A proline near the end of an alanine-rich helix is the landmark of this site on the stress responsive A/B barrel domain from Streptosporangiales. A strand runs along one side of that helix, and a second helix lies along the other.

Target sequence: MLRHIIMLRWTPEATEDQKKAAEAGFRALPGAIAQIRGLACGPDLGLSTGAHDFAAVLDFDGADDWRVYQGHPAHRALVDGLIRPILDERASVQFDV

Starting nanobody: QWQLVESGGGLVQAGGSLRLSCTASGFTFSDYTMGWYRQTAGNEREWVAAISTQGVALYADSVKGRFTISRDNAKNTVYLQMNSLKPEDTAVYYCAAFRESPRSPRVGPRYWGQGTPVTVSS

This is the structural model for those sequences.
């Protein structure tokens, strides 16, 4: 099982509606992308300083399915339509579980 | 028992419009992400659009700006408004439902309708 973790920092100009739309967009992905085996995502709880603002964890059977996700039109629609307009910083990692 | 029934397909000239409907029964519609797919003979189903439980819409590049997905939770119905139709939009259109499960990380199955054919003539 491949686990893909994304951490995002929003721009100071990002509105609450835009942040909620980005979260809802992530939650719609499993309906569009059959290769997603698991999803957890949400805003940072504010427990520590310096944390990113949002995280998503996605699980796949392997790297081939992760590549299908990366190239999928629904992923591109989420990134280009909802994330990139309010994105300041992005970090990601993939590992075996 | 779960049911998804598509309607609104038909024959239309290029440049025309159609509105597809998909009515759900047997479950709490507002808990489901809804989507539209299409399929031509001999090919896999292609994702077209999705709408989250919160009403956030995503579109494939091939239909963005021409198609609009919407939902009416009071009527248990998802819609696909298709404008500026092209011959390449000819396909059988399927609606699909996926329940979000915030208490379990494992993604559940998708449920499919029976499909409604759309033909766009040049």
């Amino acid at each position: 099982m491949l686990r893909h973790i994304i951490m995002l920092r929003w721009t100071p100009e990002a509105t609450e509606d835009q942040k909620k739309a980005a979260e809802a967009g992530f939650r719609a992905l499993p309906g569009a992308i059959a290769q997603i085996r698991g999803l957890a995502c949400g805003p940072d709880l504010g427990l520590s300083t310096g944390a990113h603002d949002f995280a998503a964890v996605l699980d796949f059977d392997g790297a081939d399915d992760w590549r299908v996700y990366q190239g999928h039109p629904a992923h591109r629609a989420l990134v280009d339509g909802l994330i990139r307009p309010i994105l300041d910083e992005r970090a990601s990692v993939q590992f075996d579980v | 028992q779960w049911q998804l029934v598509e309607s609104g397909g038909g024959l239309v000239q290029a440049g025309g419009s159609l509105r597809l409907s998909c009515t759900a029964s047997g479950f709490t519609f507002s808990d489901y992400t809804m989507g539209w797919y299409r399929q031509t003979a001999g090919n896999e189903r292609e994702w077209v659009a999705a709408i989250s439980t919160q009403g956030v819409a995503l579109y494939a590049d091939s239909v963005k700006g021409r198609f609009t997905i919407s939902r009416d939770n009071a009527k248990n119905t998802v819609y696909l408004q298709m404008n500026s139709l092209k011959p390449e939009d000819t396909a059988v259109y399927y609606c699909a439902a996926f329940r979000e499960s915030p208490r379990s990380p494992r993604v559940g199955p998708r449920y499919w309708g029976q499909g409604t054919p759309v033909t766009v003539s040049s």

The nanobody's CDR3 covers that proline, target P30, and the strand from R37 to L39, while CDR1, CDR2 and part of the framework meet the helices. Numbering is sequential along each chain, with no antibody scheme. All structures and changes in binding here come from computation, not measurement. Each variant is compared with its parent, the best design so far.

## Position 58

In what direction, if any, would L58→G move binding?

Prediction: Downward. In the parent, this CDR2 leucine rests against target A77, L78 and L82. The variant cannot be placed reliably on the target, but glycine has no side chain and presumably leaves that hydrophobic patch uncovered.

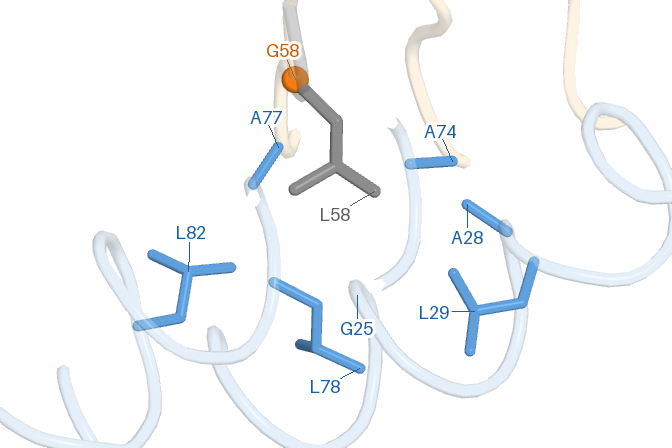
L58→G laid onto the parent's pose near target A77, L78 and L82, with the old side chain gray, the new residue orange and the target's residues blue. Each close-up shows one of several predicted models, with close polar atoms joined by dashes; the discussion ignores those that don't recur across predictions.

## Positions 56 and 110

True or false: would V56→I with R110→I outperform the parent?

Prediction: False, it would underperform. Binder V56 touches target A21 and A24, while binder R110 lies against target G31 and A34 and hydrogen-bonds to the G31 backbone. The variant has no dependable model, and the loss cannot be assigned to either change.

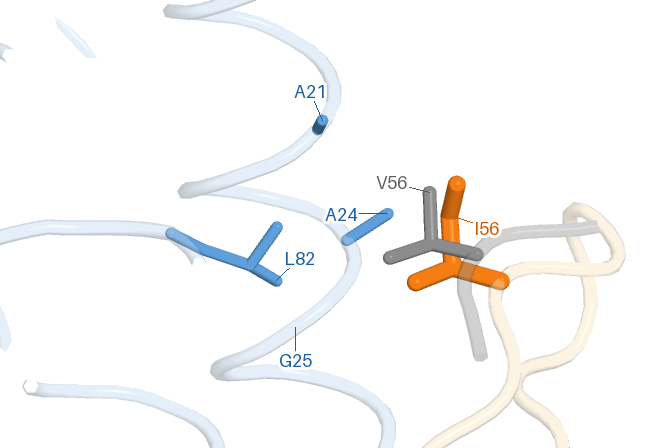
V56→I beside target A21, A24, G25 and L82.

## Positions 107 and 110

Is V107→Y with R110→N likely to gain or lose affinity?

Prediction: Likely to lose it. Binder V107 nestles among target P30, I36, R37 and G38, pairing its backbone with that of R37. Tyrosine may be too large there, or asparagine too short to reach target G31, but the variant's placement is too uncertain to tell.

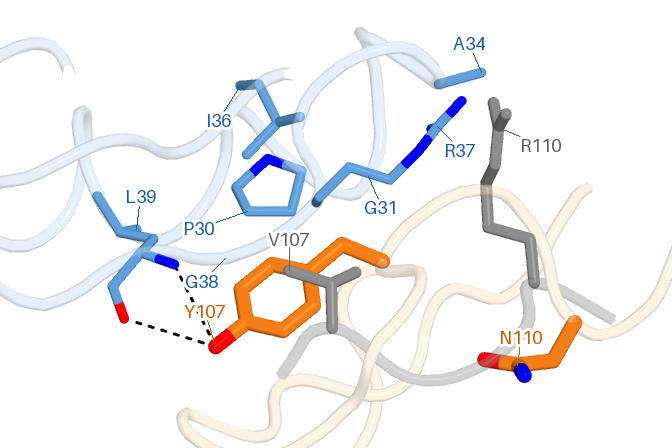
V107→Y and R110→N near target P30, G31, A34 and R37.

## Positions 98 and 104

Is F98→R with S104→G expected to keep, gain or lose binding?

Prediction: Likely to gain, and both changes carry forward. Like phenylalanine, binder R98 lies against target P30 and G31, but it adds hydrogen bonds to the backbone of target P30, I33 and I36. Carbonyls exposed at a helix end suit arginine, which may outweigh the like charge of nearby target R37. Binder position 104 makes no lasting contact before or after, and its share is unknown.

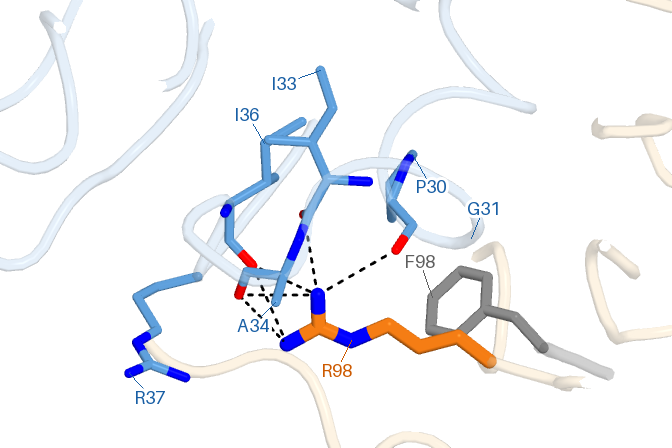
F98→R among target P30, G31, I33, I36 and R37.

## Position 106

R106→K and the parent bind about equally: true or false?

Prediction: True, so the parent stays. Binder R106 sits near the like charge of target R37, and lysine only grazes target R37 and G38. With the positive charge retained, little seems to be gained or lost.

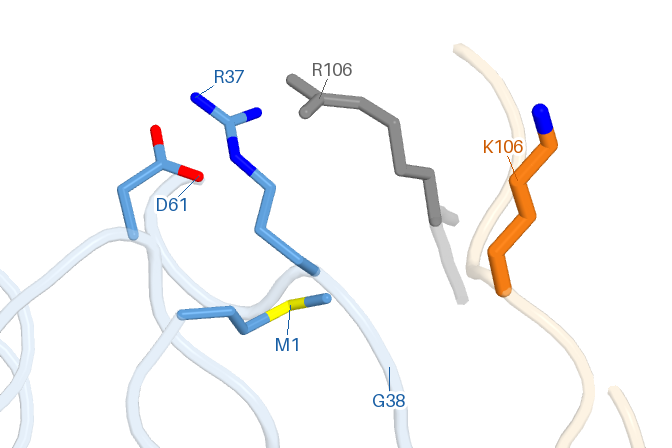
R106→K near target M1, R37, G38 and D61.

## Position 52

Which way, if any, would S52→T move binding?

Prediction: Sharply downward. Binder S52 fits against target A24 and A28. Threonine adds just a methyl group, so the large loss suggests little spare room against this helix, although no trustworthy model of the variant confirms a clash.

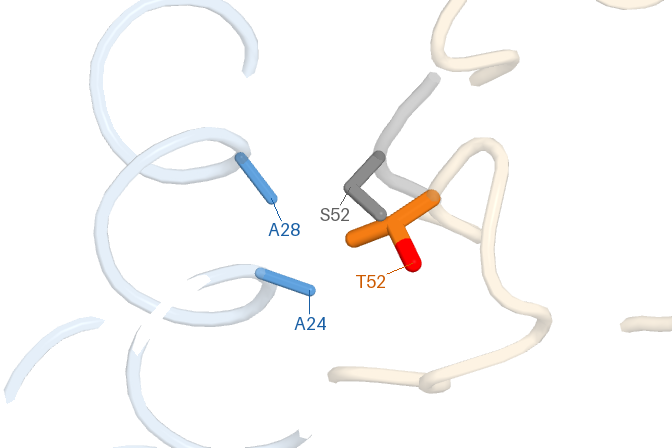
S52→T facing target A24 and A28.

## Position 105

True or false: would P105→G outperform the parent?

Prediction: True, by a wide margin, and it becomes the parent. Binder P105 only brushes target R37 and D59. Glycine forms a backbone-to-backbone hydrogen bond with target L39, and binder S101 gains a backbone hydrogen bond to target R27. Proline makes the same L39 bond in the starting design, so the benefit may lie more in the freedom glycine gives the loop.

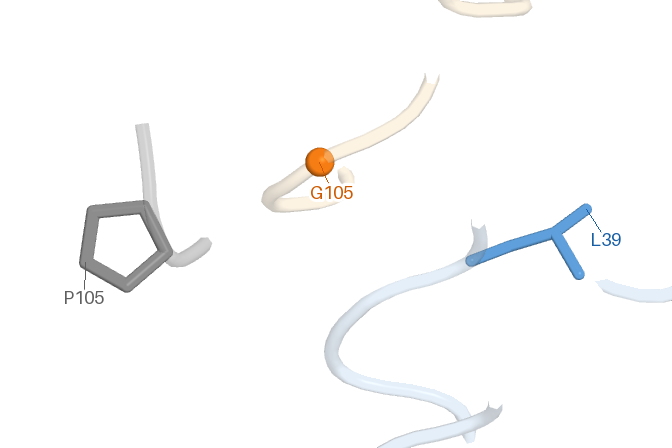
P105→G beside target L39, with the old binder laid onto the new pose.

## Positions 52 and 105

Is S52→T with G105→Y likely to gain or lose affinity?

Prediction: Likely to lose a great deal. Tyrosine keeps the backbone bond to target L39, spreads over G38, L39, A40, V57 and D59, and hydrogen-bonds to D59. Threonine touches target A28 as well as A24. However, binder L58 loses target L78, and binder S101 loses its bond to target R27. Since S52→T is costly alone, tyrosine's own effect is unclear.

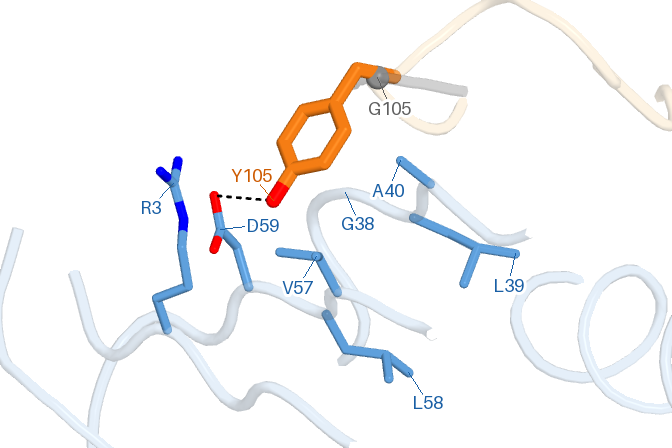
G105→Y against target G38, L39, A40, V57 and D59.

## Position 110

Should we expect R110→E to keep, gain or lose binding?

Prediction: Likely to keep it, and the parent is retained. Here binder R110 leans only on target A34, and glutamate skims target P30, G31 and A34. Tolerance of a reversed charge suggests that this side chain contributes little in this parent.

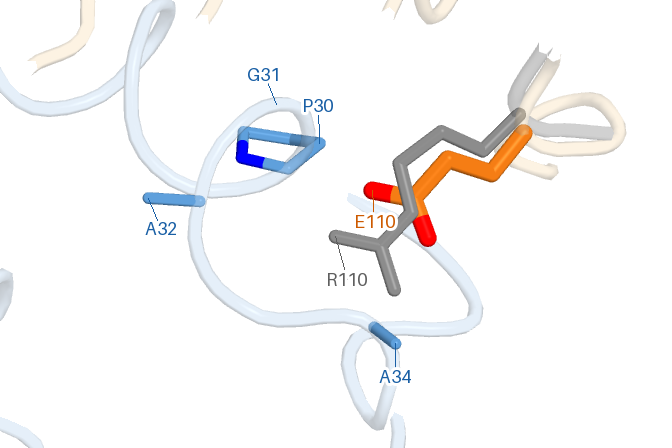
R110→E near target P30, G31, A32 and A34.

## Positions 101 and 107

S101→R with V107→T binds about as well as the parent: true or false?

Prediction: False; it binds better, and both changes carry forward. Threonine has valine's shape and keeps the backbone pairing with target R37, while its hydroxyl adds hydrogen bonds to the backbone of target I36 and R37. Binder R101 trades serine's backbone bond to target R27 for packing against it, despite their like charges. Binder T33 also gains contact with target G31, and binder R110 bonds to that residue's backbone. This variant alone cannot divide the credit.

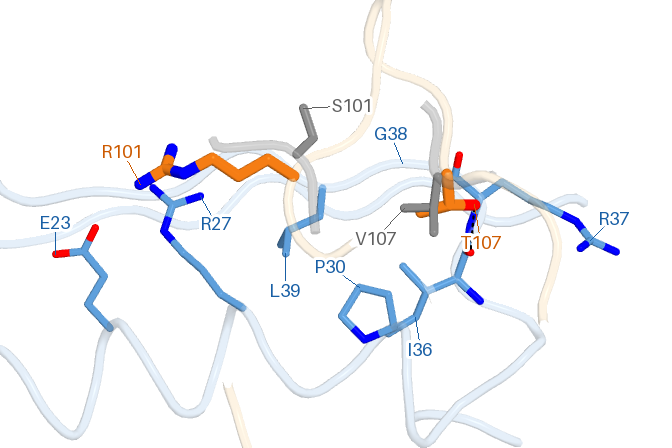
V107→T and S101→R with target R27, P30, I36 and R37.

## Positions 98 and 107

In what direction, if any, would R98→G with T107→V move binding?

Prediction: Steeply downward. Glycine gives up arginine's hydrogen bonds to the backbone of target P30 and A34, and valine cannot make threonine's hydroxyl bonds to target I36 and R37. Binder R110 also lets go of target G31 and A34. Together the changes appear to dismantle the polar network around the helix end.

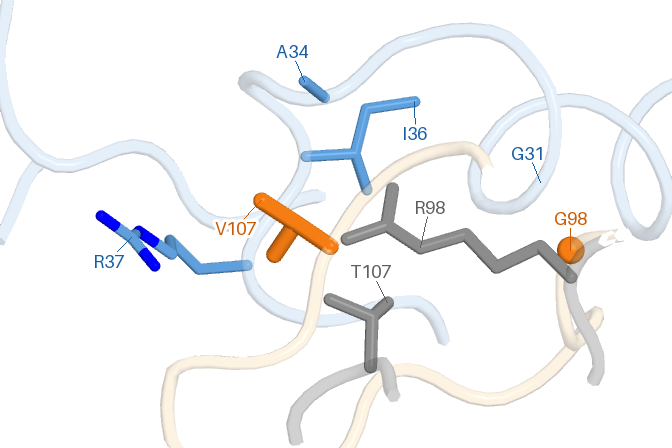
T107→V and R98→G near target G31, A34, I36 and R37, with the old binder laid onto the new pose.

## Position 107

True or false: would T107→V alone outperform the parent?

Prediction: False, it would fall short. Valine preserves the packing and the backbone pairing with target R37 but lacks the side-chain bonds to target I36 and R37, which points to the hydroxyl as threonine's advantage. The loss is milder than in the previous variant, implying that R98→G carries its own cost.

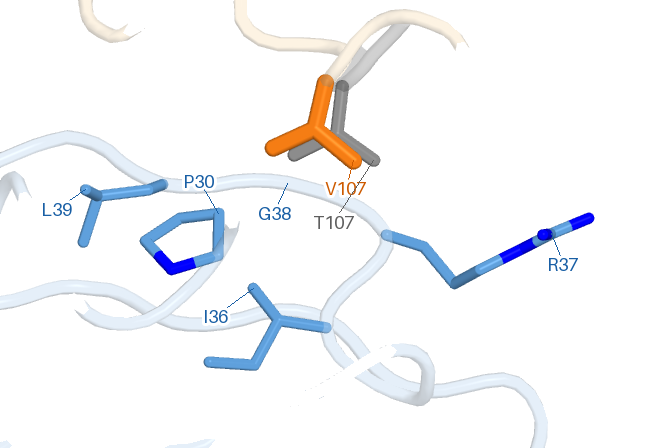
T107→V among target P30, I36, R37 and G38.

## Positions 50 and 98

Is A50→L with R98→F likely to gain or lose affinity?

Prediction: Likely to lose it. Binder A50 scarcely reaches target A32, whereas leucine presses on target A28. Phenylalanine still covers target P30 and G31, without arginine's hydrogen bonds. The nanobody shifts, gaining contacts with target A24 and P30, but its T33 leaves target A28 and G31 and its Y37 loses a bond to target A32. Either added bulk or lost bonds could be responsible.

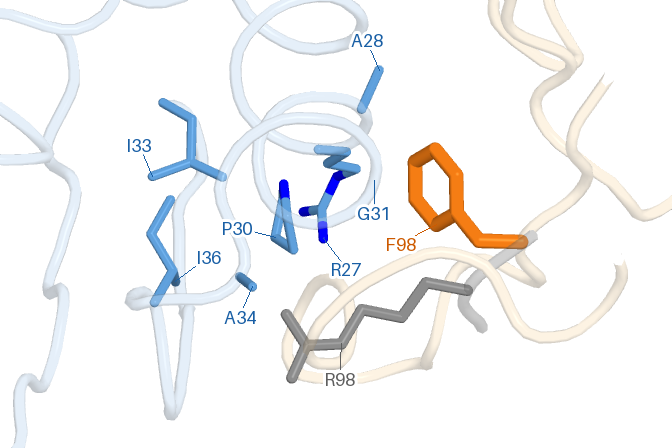
R98→F near target A28, P30, G31 and A34.

## Positions 100 and 105

Would E100→Q with G105→T be expected to keep, gain or lose binding?

Prediction: Likely to lose heavily. Binder E100 lies against the oppositely charged target R27, which neutral glutamine hardly meets. Binder G105 has only glancing contacts in this parent, and threonine restores the backbone bond to target L39, yet binder R98 and R110 lose contacts with target G31, and binder T107 its packing with target I36. Lost charge attraction, a stiffer loop or both may be the cause.

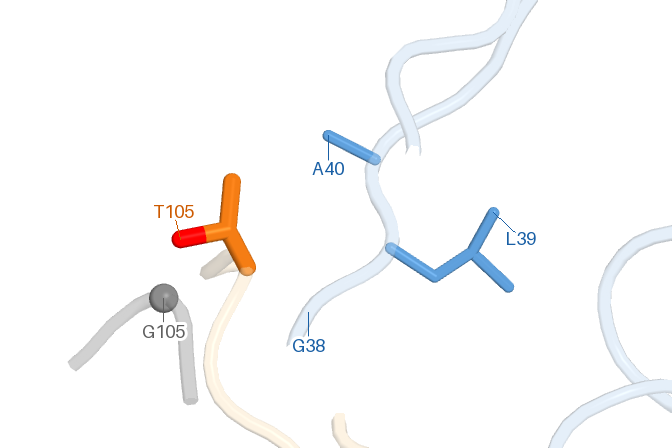
G105→T beside target G38, L39 and A40.

## Positions 52 and 107

S52→T with T107→S binds about as well as the parent: true or false?

Prediction: False; it binds far worse. In the parent, binder S52 meets target A24, and binder T107 sits among target P30, I36 and R37. No reliable arrangement emerges for the variant. S52→T could account for the loss by itself, so serine's suitability at 107 stays unknown.

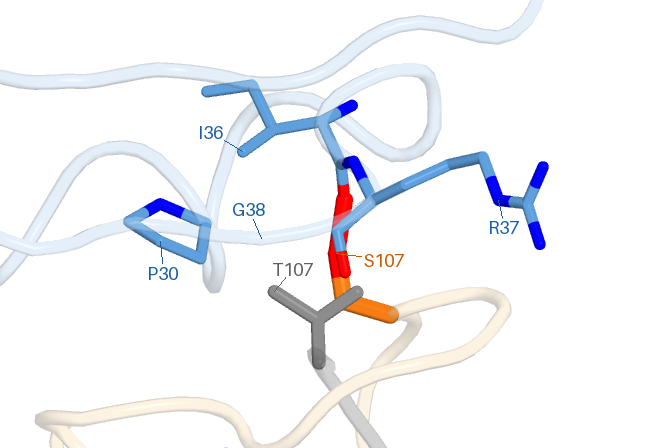
T107→S near target P30, I36, R37 and G38.

## Positions 56 and 110

Which way, if any, would V56→I with R110→G move binding?

Prediction: Downward. Isoleucine touches target A21 and A24 just as valine does. Glycine forfeits arginine's contact with target A34 and its bonds to the backbone of target P30 and G31, and binder T33 loses G31 too. R110 may matter more now than in the parent that tolerates glutamate, but V56→I could equally be at fault.

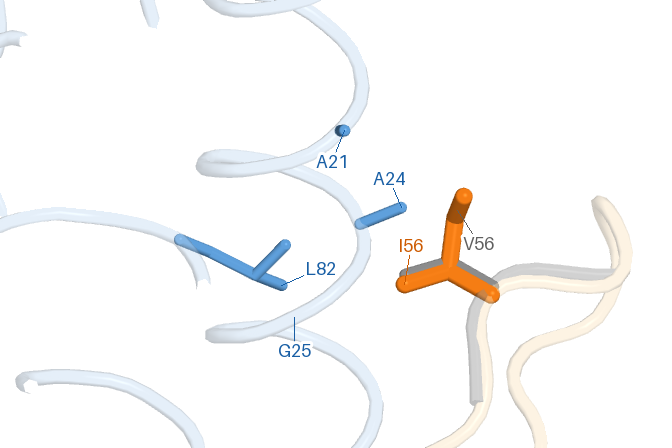
V56→I facing target A21, A24, G25 and L82.

## Position 98

True or false: would R98→H outperform the parent?

Prediction: False, it would fall far behind. Histidine stays against target P30 and G31 and keeps the bond to the P30 backbone, but loses the one to target A34. The nanobody shifts, loosening binder T107 from target P30 and I36, and binder T33 from target G31. Histidine probably lacks the reach and the several donors that let arginine span the helix end.

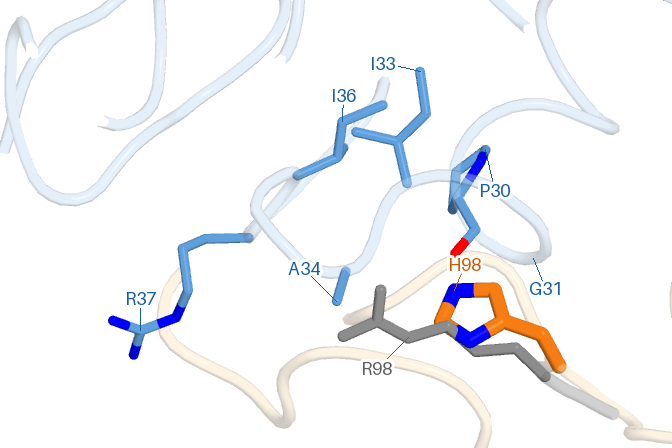
R98→H among target P30, G31, A34 and I36.

## The best design

The top-ranked design carries F98→R, S101→R, S104→G, P105→G and V107→T, all in CDR3. It is predicted to bind far better than the start, and its interface is modelled with confidence.

Final sequence: QWQLVESGGGLVQAGGSLRLSCTASGFTFSDYTMGWYRQTAGNEREWVAAISTQGVALYADSVKGRFTISRDNAKNTVYLQMNSLKPEDTAVYYCAARRERPRGGRTGPRYWGQGTPVTVSS

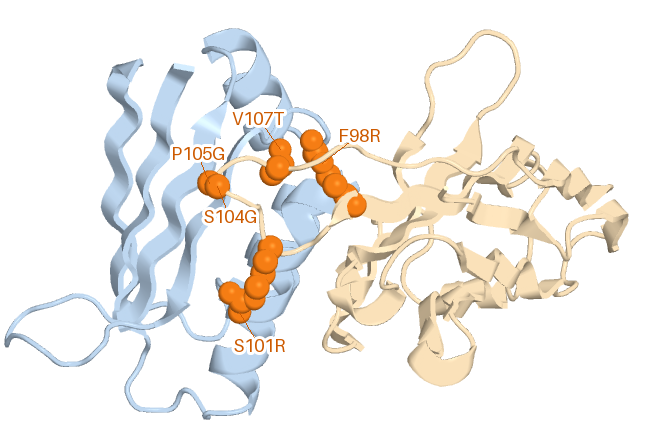
The whole final complex, with the target pale blue, the binder pale orange and the side chains that differ from the start as orange spheres.

## What does this target want from a binder?

The predictions favor hydrogen-bond donors for the target's exposed backbone between P30 and R37. At binder position 98 that means a long arginine rather than histidine and, on evidence from paired changes, rather than phenylalanine or glycine. At 107, threonine's hydroxyl is preferred to valine's methyl. At 105, glycine is strongly favored over proline, probably for its flexibility.

Against the target's helices, the predictions favor a small serine at binder 52 and a hydrophobic leucine at 58. Binder Y37, W47 and D61 hold target G31 and A32, the H72 to A74 stretch, and R76 respectively, though no variant tests them. Binder V56 and E100 are reasonable to keep, but neither is changed alone. Lysine at 106 and glutamate at 110 are tolerated in the parents where they are tried.

The clearest changes to avoid are a branched threonine at binder 52, removal of the side chain at 58, and loss of the donors at 98 and 107.